Scientist: A methionine on a strand offers its backbone and its greasy side chain in the middle of this site. The target is a bacterial ACT domain-containing protein: MPVKQLRLETANVSGKLSYLSDILGKHGVNIRAISVGQESTEISSICIVVDDPKKAKNALTTEEIEFIETDVLAVEMPDHPGGMNAVLKPLRDAKINAITMYPYIGRASNPIIIMEVDNPKTATEVLKRNWVKLWDKEVYRL

The starting design is an 82-residue minibinder: GEEIEEIEEELGEGFDLEALAKALGVDSNVLRNPIRFDPEKYDADDEEEQKEFDRRFRKAMKLSKKATEEFLKAAKKKRKKQ

A model of the two together, with the target as the first chain:
């Protein structure tokens, strides 16, 4: 049960983020993760994870805001120096790219990192086989 | 916060990203430069590269988390005033 990311493009990151926050807030949807990337000289991408993807999609559609929904992983990170290798080595061995990695904001004892990867099904299998904890839809309740 | 403001004073008004960071009260570099992972460039057997990648990753995630939290706090405060 994959975690959902919404991706949007904009020439005005500040305005779009403010607008998204207002619209989603009015619909009772909380943004829990944000990442901004550069698509071109003029265009940026905004990636978000929310606590209610269905509500968020309905709100954005009502406001005629274009977006792409993608599957992402919510990875619980080992909370010690060097813990990243426990996650990255399995991904390296399976030749899986992480296109972006950004923090999920929630009430959890360990850090949760959102990862957009090029092969989510294989990444899930590989990480689970290596005892990496993955969150599914339950991450939305954190 | 204070780190962003000091940088902007030294550089002057310039880039959209820095104006965004100032408006949101966040570090613009944290929001714009998400960490990527390329399996062909990661040497899992090189302890020094692993430590450096881990350090860079932890710093980036900590700053990104702080920036996101500050943005969300400001957005919530704005809605309550309306």
């Amino acid at each position: 049960m994959p975690v959902k990311q919404l991706r949007l493009e904009t020439a005005n990151v500040s305005g779009k983020l403010s607008y998204l926050s207002d619209i989603l807030g009015k619909h009772g949807v909380n943004i829990r993760a944000i990442s901004v990337g550069q698509e071109s000289t003029e265009i940026s991408s905004i990636c978000i994870v929310v606590d209610d993807p269905k509500k968020a999609k309905n709100a954005l559609t009502t406001e005629e805001i274009e977006f792409i929904e993608t599957d992402v992983l919510a990875v619980e990170m080992p909370d010690h120096p060097g813990g990243m290798n426990a996650v990255l080595k399995p991904l390296r061995d399976a030749k899986i790219n992480a296109i972006t990695m950004y923090p999920y904001i929630g009430r959890a004892s360990n850090p949760i990192i959102i990862m957009e990867v090029d092969n989510p099904k294989t990444a899930t299998e590989v990480l689970k086989r290596n005892w990496v904890k993955l969150w599914d839809k339950e991450v939305y309740r954190l | 916060g204070e780190e962003i403001e000091e940088i902007e004073e030294e550089l002057g008004e310039g880039f959209d990203l820095e104006a965004l960071a100032k408006a949101l009260g966040v570090d613009s570099n944290v929001l714009r430069n998400p960490i990527r992972f390329d399996p062909e460039k990661y040497d899992a057997d090189d302890e020094e590269e692993q430590k450096e990648f881990d350090r860079r990753f932890r710093k980036a995630m900590k700053l990104s988390k702080k920036a996101t939290e500050e943005f969300l706090k400001a957005a919530k405060k704005k809605r309550k005033k309306q």

Colleague: Every structure and effect here is computed, by comparing predicted interfaces, and none is measured.

Scientist: In the first round, binder Arg36 grazes target Ala98, Ile99 and Met101, and binder Ser64 rests on target Pro103. Does Arg36Tyr + Ser64Ile compromise binding?

Colleague: No, it is predicted to roughly match the start, which remains the running best. Both new residues keep the old contacts, so their greasier surfaces apparently add little.

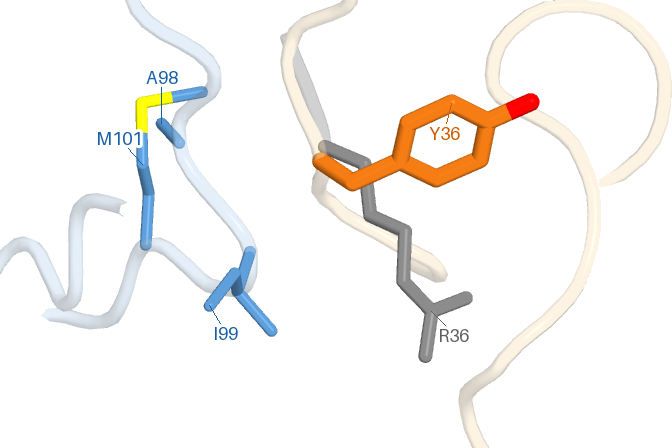
Arg36Tyr beside target Ala98, Ile99 and Met101, with the old side chain gray, the new orange and target residues blue. Dashes in these pictures mark polar contacts in a single prediction; only those that persist from model to model count as bonds in the text.

Scientist: Binder Met61 touches target Met101, Tyr102, Pro103 and Ile113, while binder Phe71 meets target Leu17, Ser21 and Ile34. How does Met61Glu + Phe71Tyr alter recognition?

Colleague: Predicted recognition worsens greatly. Glu61 touches target Pro103 and Pro111, and Tyr71 keeps only Ser21. Both bring polarity to hydrophobic patches, so either could be responsible.

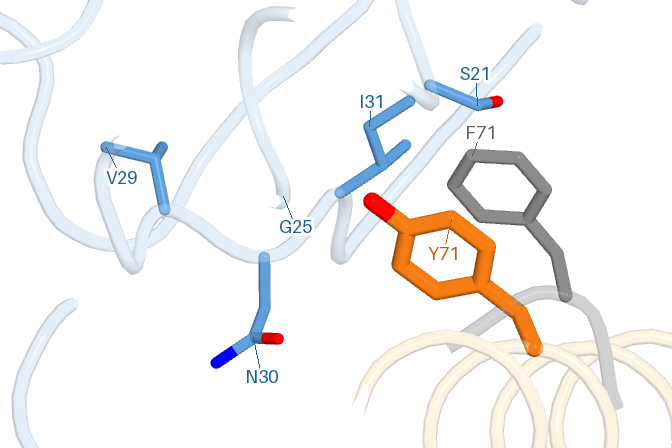
Phe71Tyr near target Ser21 and Ile31, with the old binder overlaid on the new pose.

Scientist: Binder Arg32 touches target Val36 and hydrogen-bonds to Gln38 and Ser44. Binder Pro39 lies against target Arg92, Lys95, Ile96 and Asn97. Tell me how Arg32Lys + Pro39Ala alters the interaction.

Colleague: The modelled interaction is essentially unaltered. Lys32 touches target Gln38, while Ala39 touches target Lys95 and makes a backbone hydrogen bond to Asn97, perhaps offsetting the lost contacts.

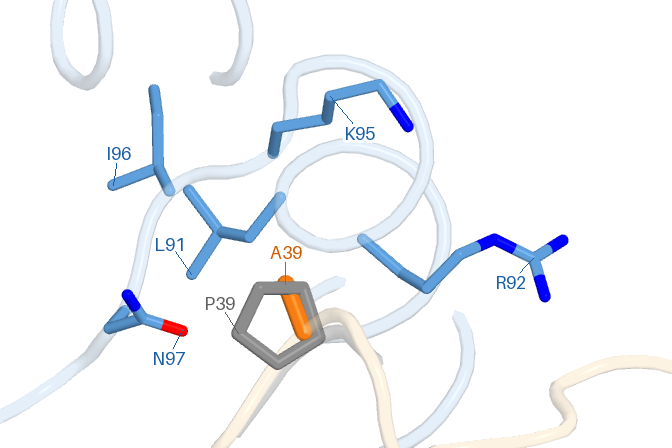
Pro39Ala beside target Arg92, Lys95, Ile96 and Asn97.

Scientist: On the binder's third helix, Asp54 contacts target Pro81, Gly82 and Met84, hydrogen-bonding to the glycine's backbone, and Leu72 touches target Ile31. Could Asp54Lys + Leu72Gln give a tighter hold?

Colleague: Yes, a tighter hold is predicted, and this becomes the running best. Lys54 keeps only target Met84, while Gln72 hydrogen-bonds to target Asn30 and the Ile31 backbone. An amide plausibly suits that polar edge, though either replacement could supply the gain.

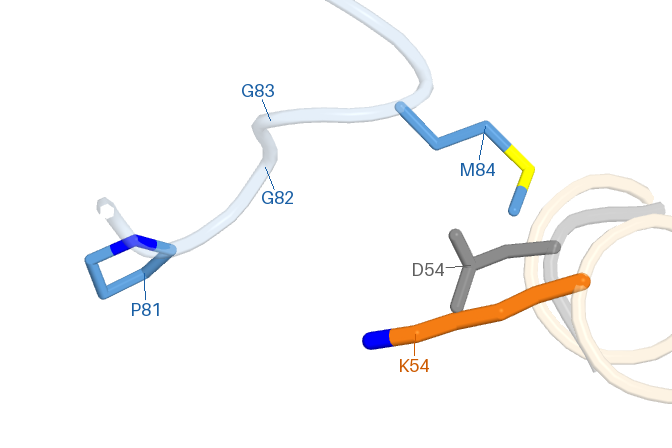
Asp54Lys beside target Pro81, Gly82 and Met84.

Scientist: Binder Phe15 touches target Leu17 and makes a backbone hydrogen bond to Ser21, and binder Gln72 has those new bonds. Is Phe15Trp + Gln72Tyr a gain or a loss?

Colleague: Seemingly a large loss in predicted binding. Trp15 still touches target Leu17 and Tyr72 touches target Asn30, but both positions lose their hydrogen bonds, which may explain it.

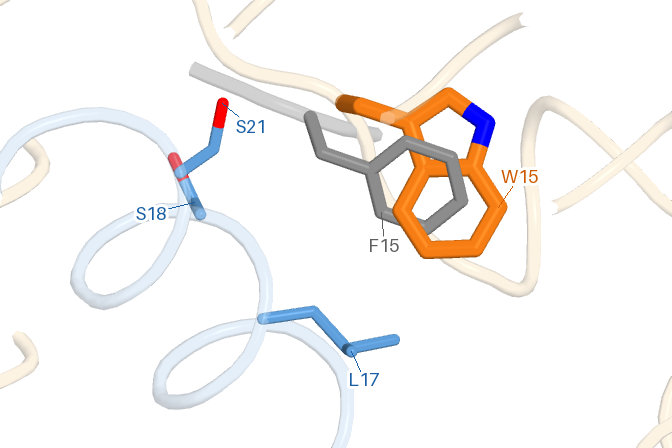
Phe15Trp beside target Leu17, Ser18 and Ser21.

Scientist: In the binder's long loop, Phe37 nestles among target Leu88, Leu91, Arg92 and Met101 and pairs backbones with Ala98. Binder Ala44 touches target Lys89. Does Phe37His + Ala44Lys compromise binding?

Colleague: Yes, severely in the prediction, which cannot place the binder reliably. Histidine may be too polar for that pocket, and lysine may repel target Lys89.

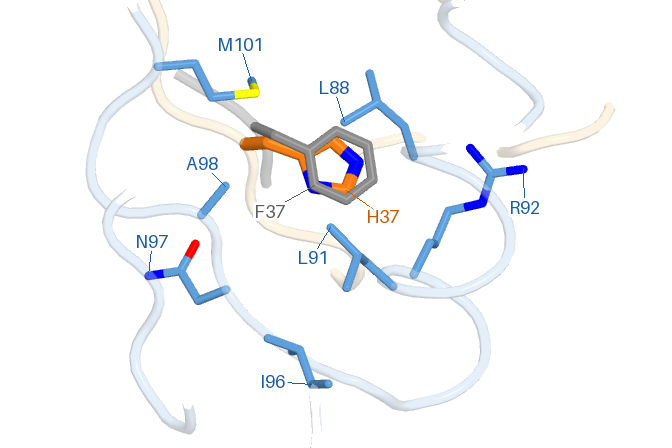
Phe37His with target Leu88, Leu91, Arg92 and Met101.

Scientist: Binder Glu18 brushes target Ser14, and binder Gln72 bonds to target Asn30 and Ile31. How does Glu18Lys + Gln72Leu alter recognition?

Colleague: Modelled recognition worsens sharply. Lys18 has no lasting contact, and Leu72 only skims target Asn30. Losing the amide's bonds probably hurts, though the charge reversal may contribute.

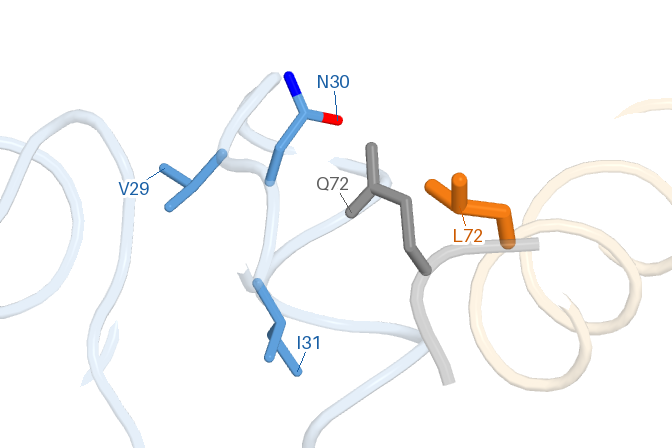
Gln72Leu beside target Val29, Asn30 and Ile31.

Scientist: Binder Pro34 sits on target Gly37. Binder Tyr42 lies against target Leu88 and Arg92, with hydrogen bonds to Asn85 and Arg92. What does Pro34Ser + Tyr42Glu do to the interaction?

Colleague: The predicted interaction is greatly diminished, and no dependable arrangement emerges. Losing proline's rigidity or tyrosine's ring could unsettle the loop.

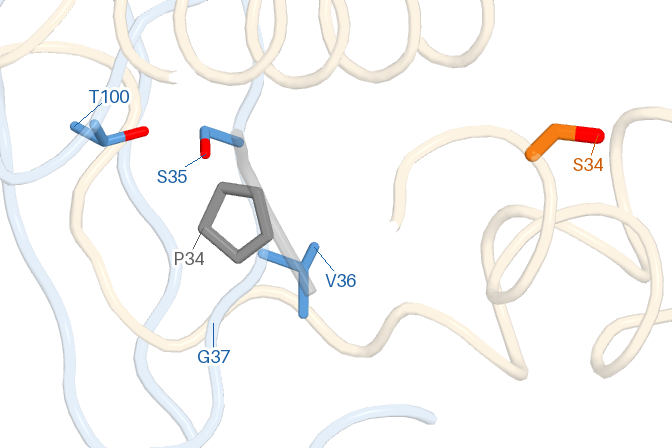
Pro34Ser near target Gly37 and Thr100, with the variant overlaid on the earlier pose.

Scientist: Binder Phe15 contacts target Leu17 and Ser21, while binder Ile35 touches target Met101 and pairs with its backbone. Could Phe15Arg + Ile35Tyr tighten the hold?

Colleague: No, the computed hold is far looser. Tyr35 preserves both contacts, but Arg15 finds no stable partner, and binder Leu17 leaves target Leu17. That suggests lost hydrophobic packing, without clearing the tyrosine.

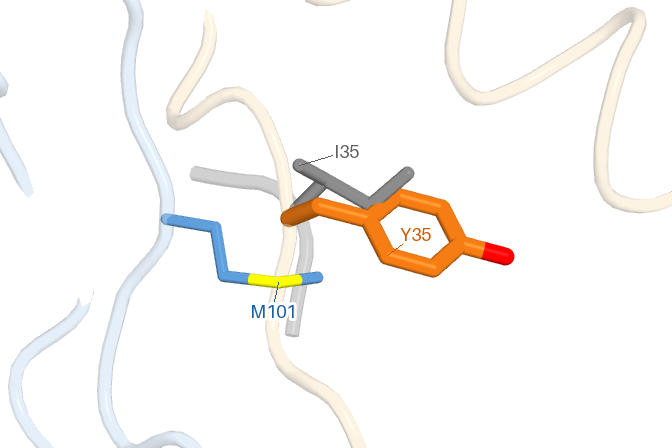
Ile35Tyr beside target Met101.

Scientist: Binder Arg32 contacts target Val36, Gln38 and Ser44. Binder Phe71 now sits among target Leu17, Leu20, Ser21, Ile31 and Ile34. Is Arg32Leu + Phe71Asp a gain or a loss?

Colleague: A loss, by the prediction. The binder shifts, with Leu32 grazing target Val36 and Asp71 meeting target Arg107. A carboxylate is probably unwelcome in the ring's hydrophobic pocket.

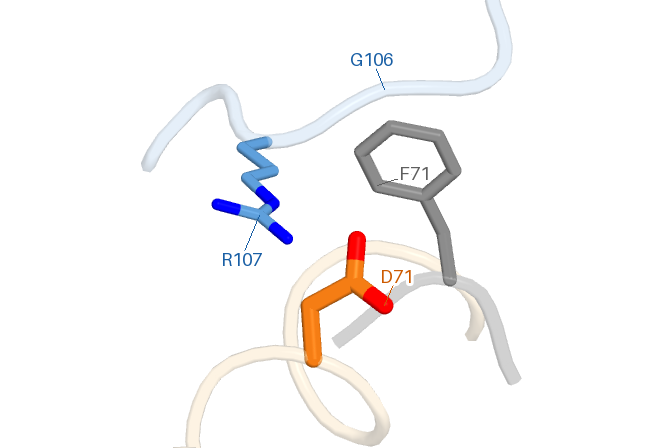
Phe71Asp near target Gly106 and Arg107, with the old binder overlaid on the new pose.

Scientist: Binder Thr68 touches target Arg32, Ala33 and Ile105 and hydrogen-bonds to the Ile34 backbone. Binder Gln72 bonds to target Asn30 and Ile31. Does Thr68Ile + Gln72Leu compromise binding?

Colleague: Yes, predicted binding weakens. Ile68 rests against target Ile34 and Ile105, and Leu72 hardly reaches target Ile31. Neither side chain can hydrogen-bond, which this stretch of target backbone seems to favor.

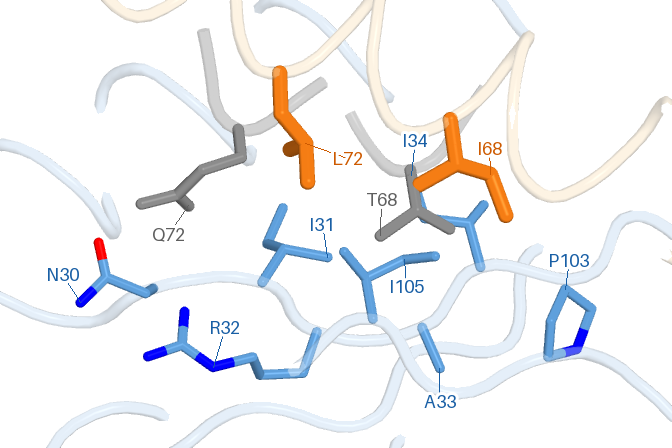
Thr68Ile + Gln72Leu beside target Asn30, Ile31, Ile34 and Ile105.

Scientist: Binder Leu31 skims target Val36, and binder Glu69 leans on target Ile105. How does Leu31Lys + Glu69Asp alter recognition?

Colleague: Recognition is predicted to be much worse. Neither new residue keeps a steady contact, and binder Arg32 loses target Val36 and its backbone bond to Gln38. Aspartate may be too short, or lysine may disturb the binder's second helix.

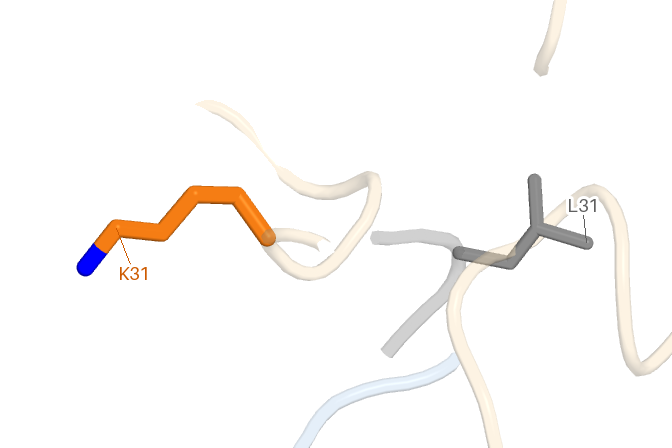
Leu31Lys, with the old binder overlaid on the new pose and no target residue close enough to draw.

Scientist: Binder Glu10 has no regular target contact, while binder Phe53 covers target Met84 and Leu88. Describe how Glu10Leu + Phe53Leu alters the interaction.

Colleague: The modelled interaction is diminished. Leu10 stays unengaged, and Leu53 keeps only target Met84. Leucine may fit less well than a flat ring, though position 10 could act indirectly.

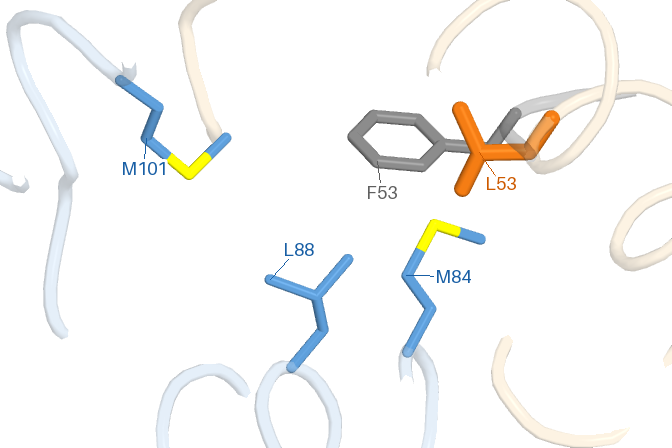
Phe53Leu beside target Met84, Leu88 and Met101.

Scientist: Binder Leu11 also lacks a steady target partner. With binder Phe53 again starting on target Met84 and Leu88, could Leu11Ile + Phe53His give a tighter hold?

Colleague: No, the expected hold stays similar. Ile11 remains unengaged, and His53 only brushes those two residues. Reduced contact alone therefore does not explain the previous round, and ring shape may matter.

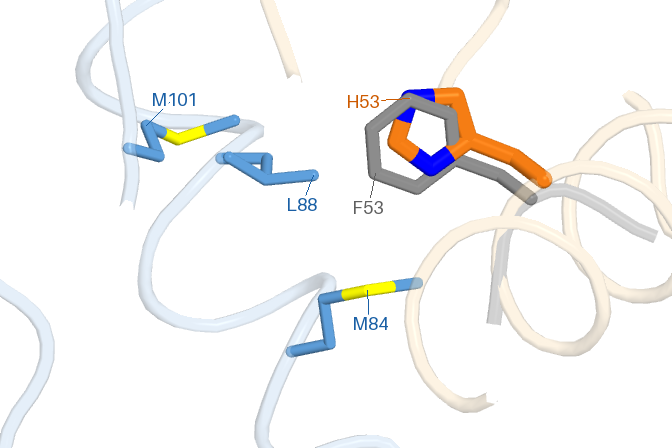
Phe53His beside target Met84, Leu88 and Met101.

Scientist: Binder Glu13 grazes target Asp22, and binder Phe71 fills its pocket around target Leu17 and Ile34. Would you call Glu13Pro + Phe71Leu a gain or a loss?

Colleague: A large predicted loss. Pro13 has no stable contact, while Leu71 keeps target Leu17, Ile31 and Ile34 but loses Leu20 and Ser21. Leucine may underfill the pocket, and proline may distort its own loop.

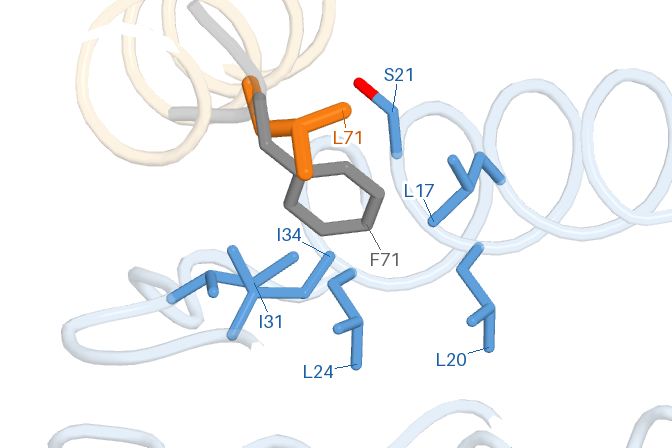
Phe71Leu among target Leu17, Leu20, Ser21, Ile31 and Ile34.

Scientist: Binder Arg32 touches target Val36 and hydrogen-bonds with Gln38 and Ser44, while binder Ala67 scarcely reaches target Ile34. Does Arg32Lys + Ala67Leu compromise binding?

Colleague: No, it is a predicted improvement and becomes the running best. Lys32 keeps only target Val36, while Leu67 settles against target Ile34. Better hydrophobic filling is plausible, but the replacements are not separated, and distant contacts also appear, including binder Phe53 with target Met101.

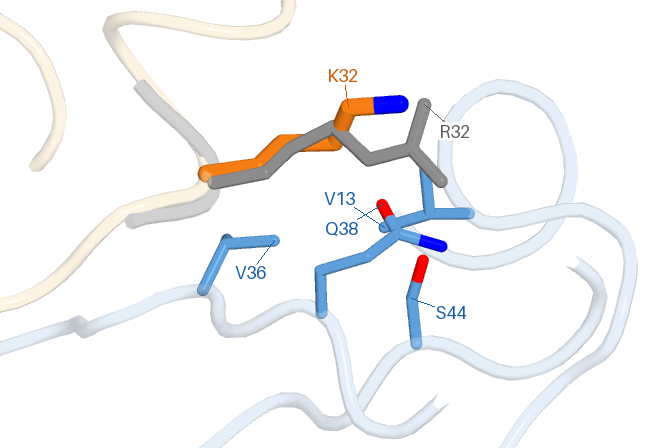
Arg32Lys near target Val36, Gln38 and Ser44.

Scientist: Binder Phe37 occupies the pocket of target Leu88, Leu91, Arg92, Ala98 and Met101, and binder Leu67 touches target Ile34. How does Phe37Tyr + Leu67Trp alter recognition?

Colleague: Computed recognition worsens greatly. Tyr37 hydrogen-bonds to the target Leu88 backbone but loses packing against Ala98 and Met101. Trp67 spreads across target Leu17, Ile34, Ser35 and Val36. Despite the added contacts, either larger residue may crowd the fit.

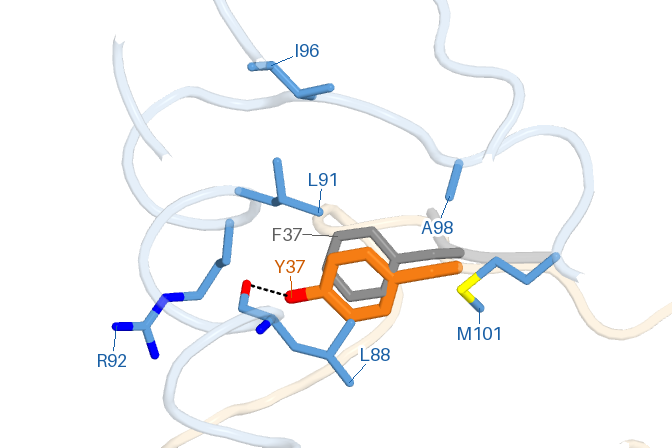
Phe37Tyr among target Leu88, Leu91, Ala98 and Met101.

Scientist: Binder Leu31 lightly touches target Val36, and binder Phe37 has that same pocket. Tell me how Leu31Val + Phe37Leu alters the interaction.

Colleague: It is diminished in the prediction. Val31 still skims target Val36. Leu37 keeps target Leu91 and Ala98 but loses Leu88, Arg92 and Met101, suggesting that hydrophobicity without the ring's reach is insufficient.

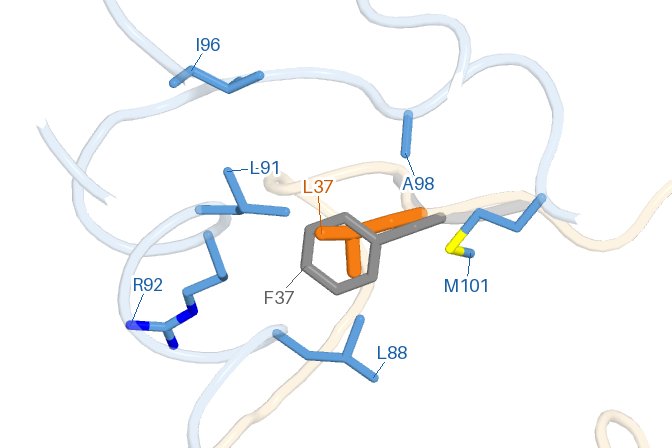
Phe37Leu among target Leu88, Leu91, Arg92 and Ala98.

Scientist: Binder Pro34 rests on target Gly37, and binder Asp38 brushes target Asn97. Could Pro34Met + Asp38His tighten the hold?

Colleague: No, a far looser hold is predicted. Met34 has no lasting contact, and His38 grazes target Ala98. Binder Ile35 loses target Met101, and binder Phe37 loses target Leu88, so the loop probably slips out of position.

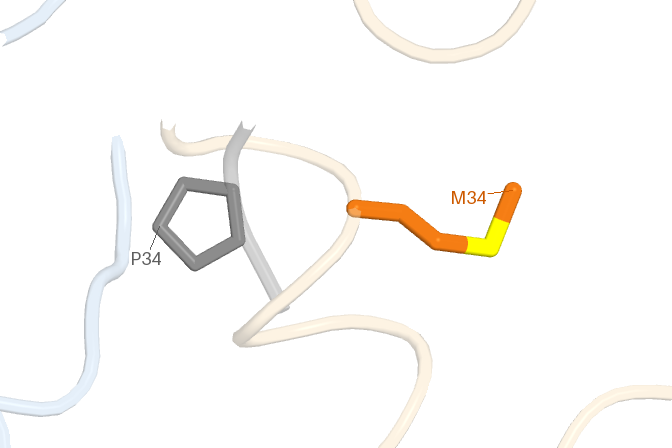
Pro34Met, with the old binder overlaid on the new pose and no target residue near enough to draw.

Scientist: Which design is best overall?

Colleague: The one carrying Arg32Lys + Asp54Lys + Ala67Leu + Leu72Gln, predicted to bind far better than the start: GEEIEEIEEELGEGFDLEALAKALGVDSNVLKNPIRFDPEKYDADDEEEQKEFKRRFRKAMKLSKKLTEEFQKAAKKKRKKQ

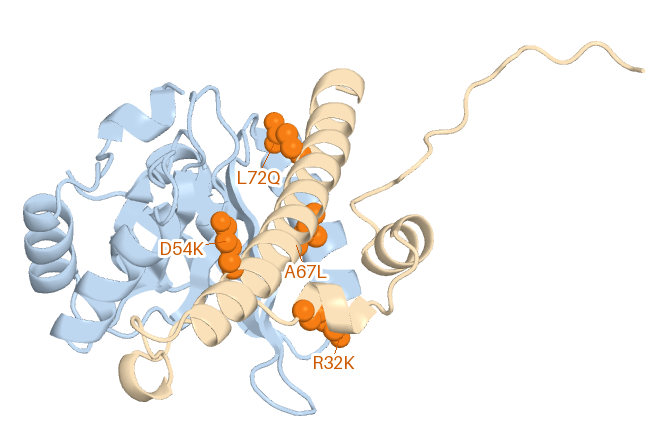
The final complex, with the target pale blue, the binder pale orange and changed side chains as orange spheres.

Scientist: What does this target want from a binder?

Colleague: The predictions favor phenylalanine at binder positions 37 and 71, filling hydrophobic pockets around target Leu88 and Leu17 respectively. They favor a binder loop that retains Pro34 and Tyr42 and pairs backbones with target Met101 and Ala98 through binder Ile35 and Phe37. Along the binder's third helix, the best design has a ring at 53, hydrophobic Phe57 and Met61 around target Met101, leucine at 67, and hydrogen-bonding Thr68 and Gln72. Binder Phe15 also covers target Leu17.

Binder positions 36, 39 and 64 appear more tolerant. Because replacements come in pairs, individual preferences remain inferences, but the predictions argue against polar or smaller residues in the two pockets, replacing binder Pro34, and giving up the amide at 72.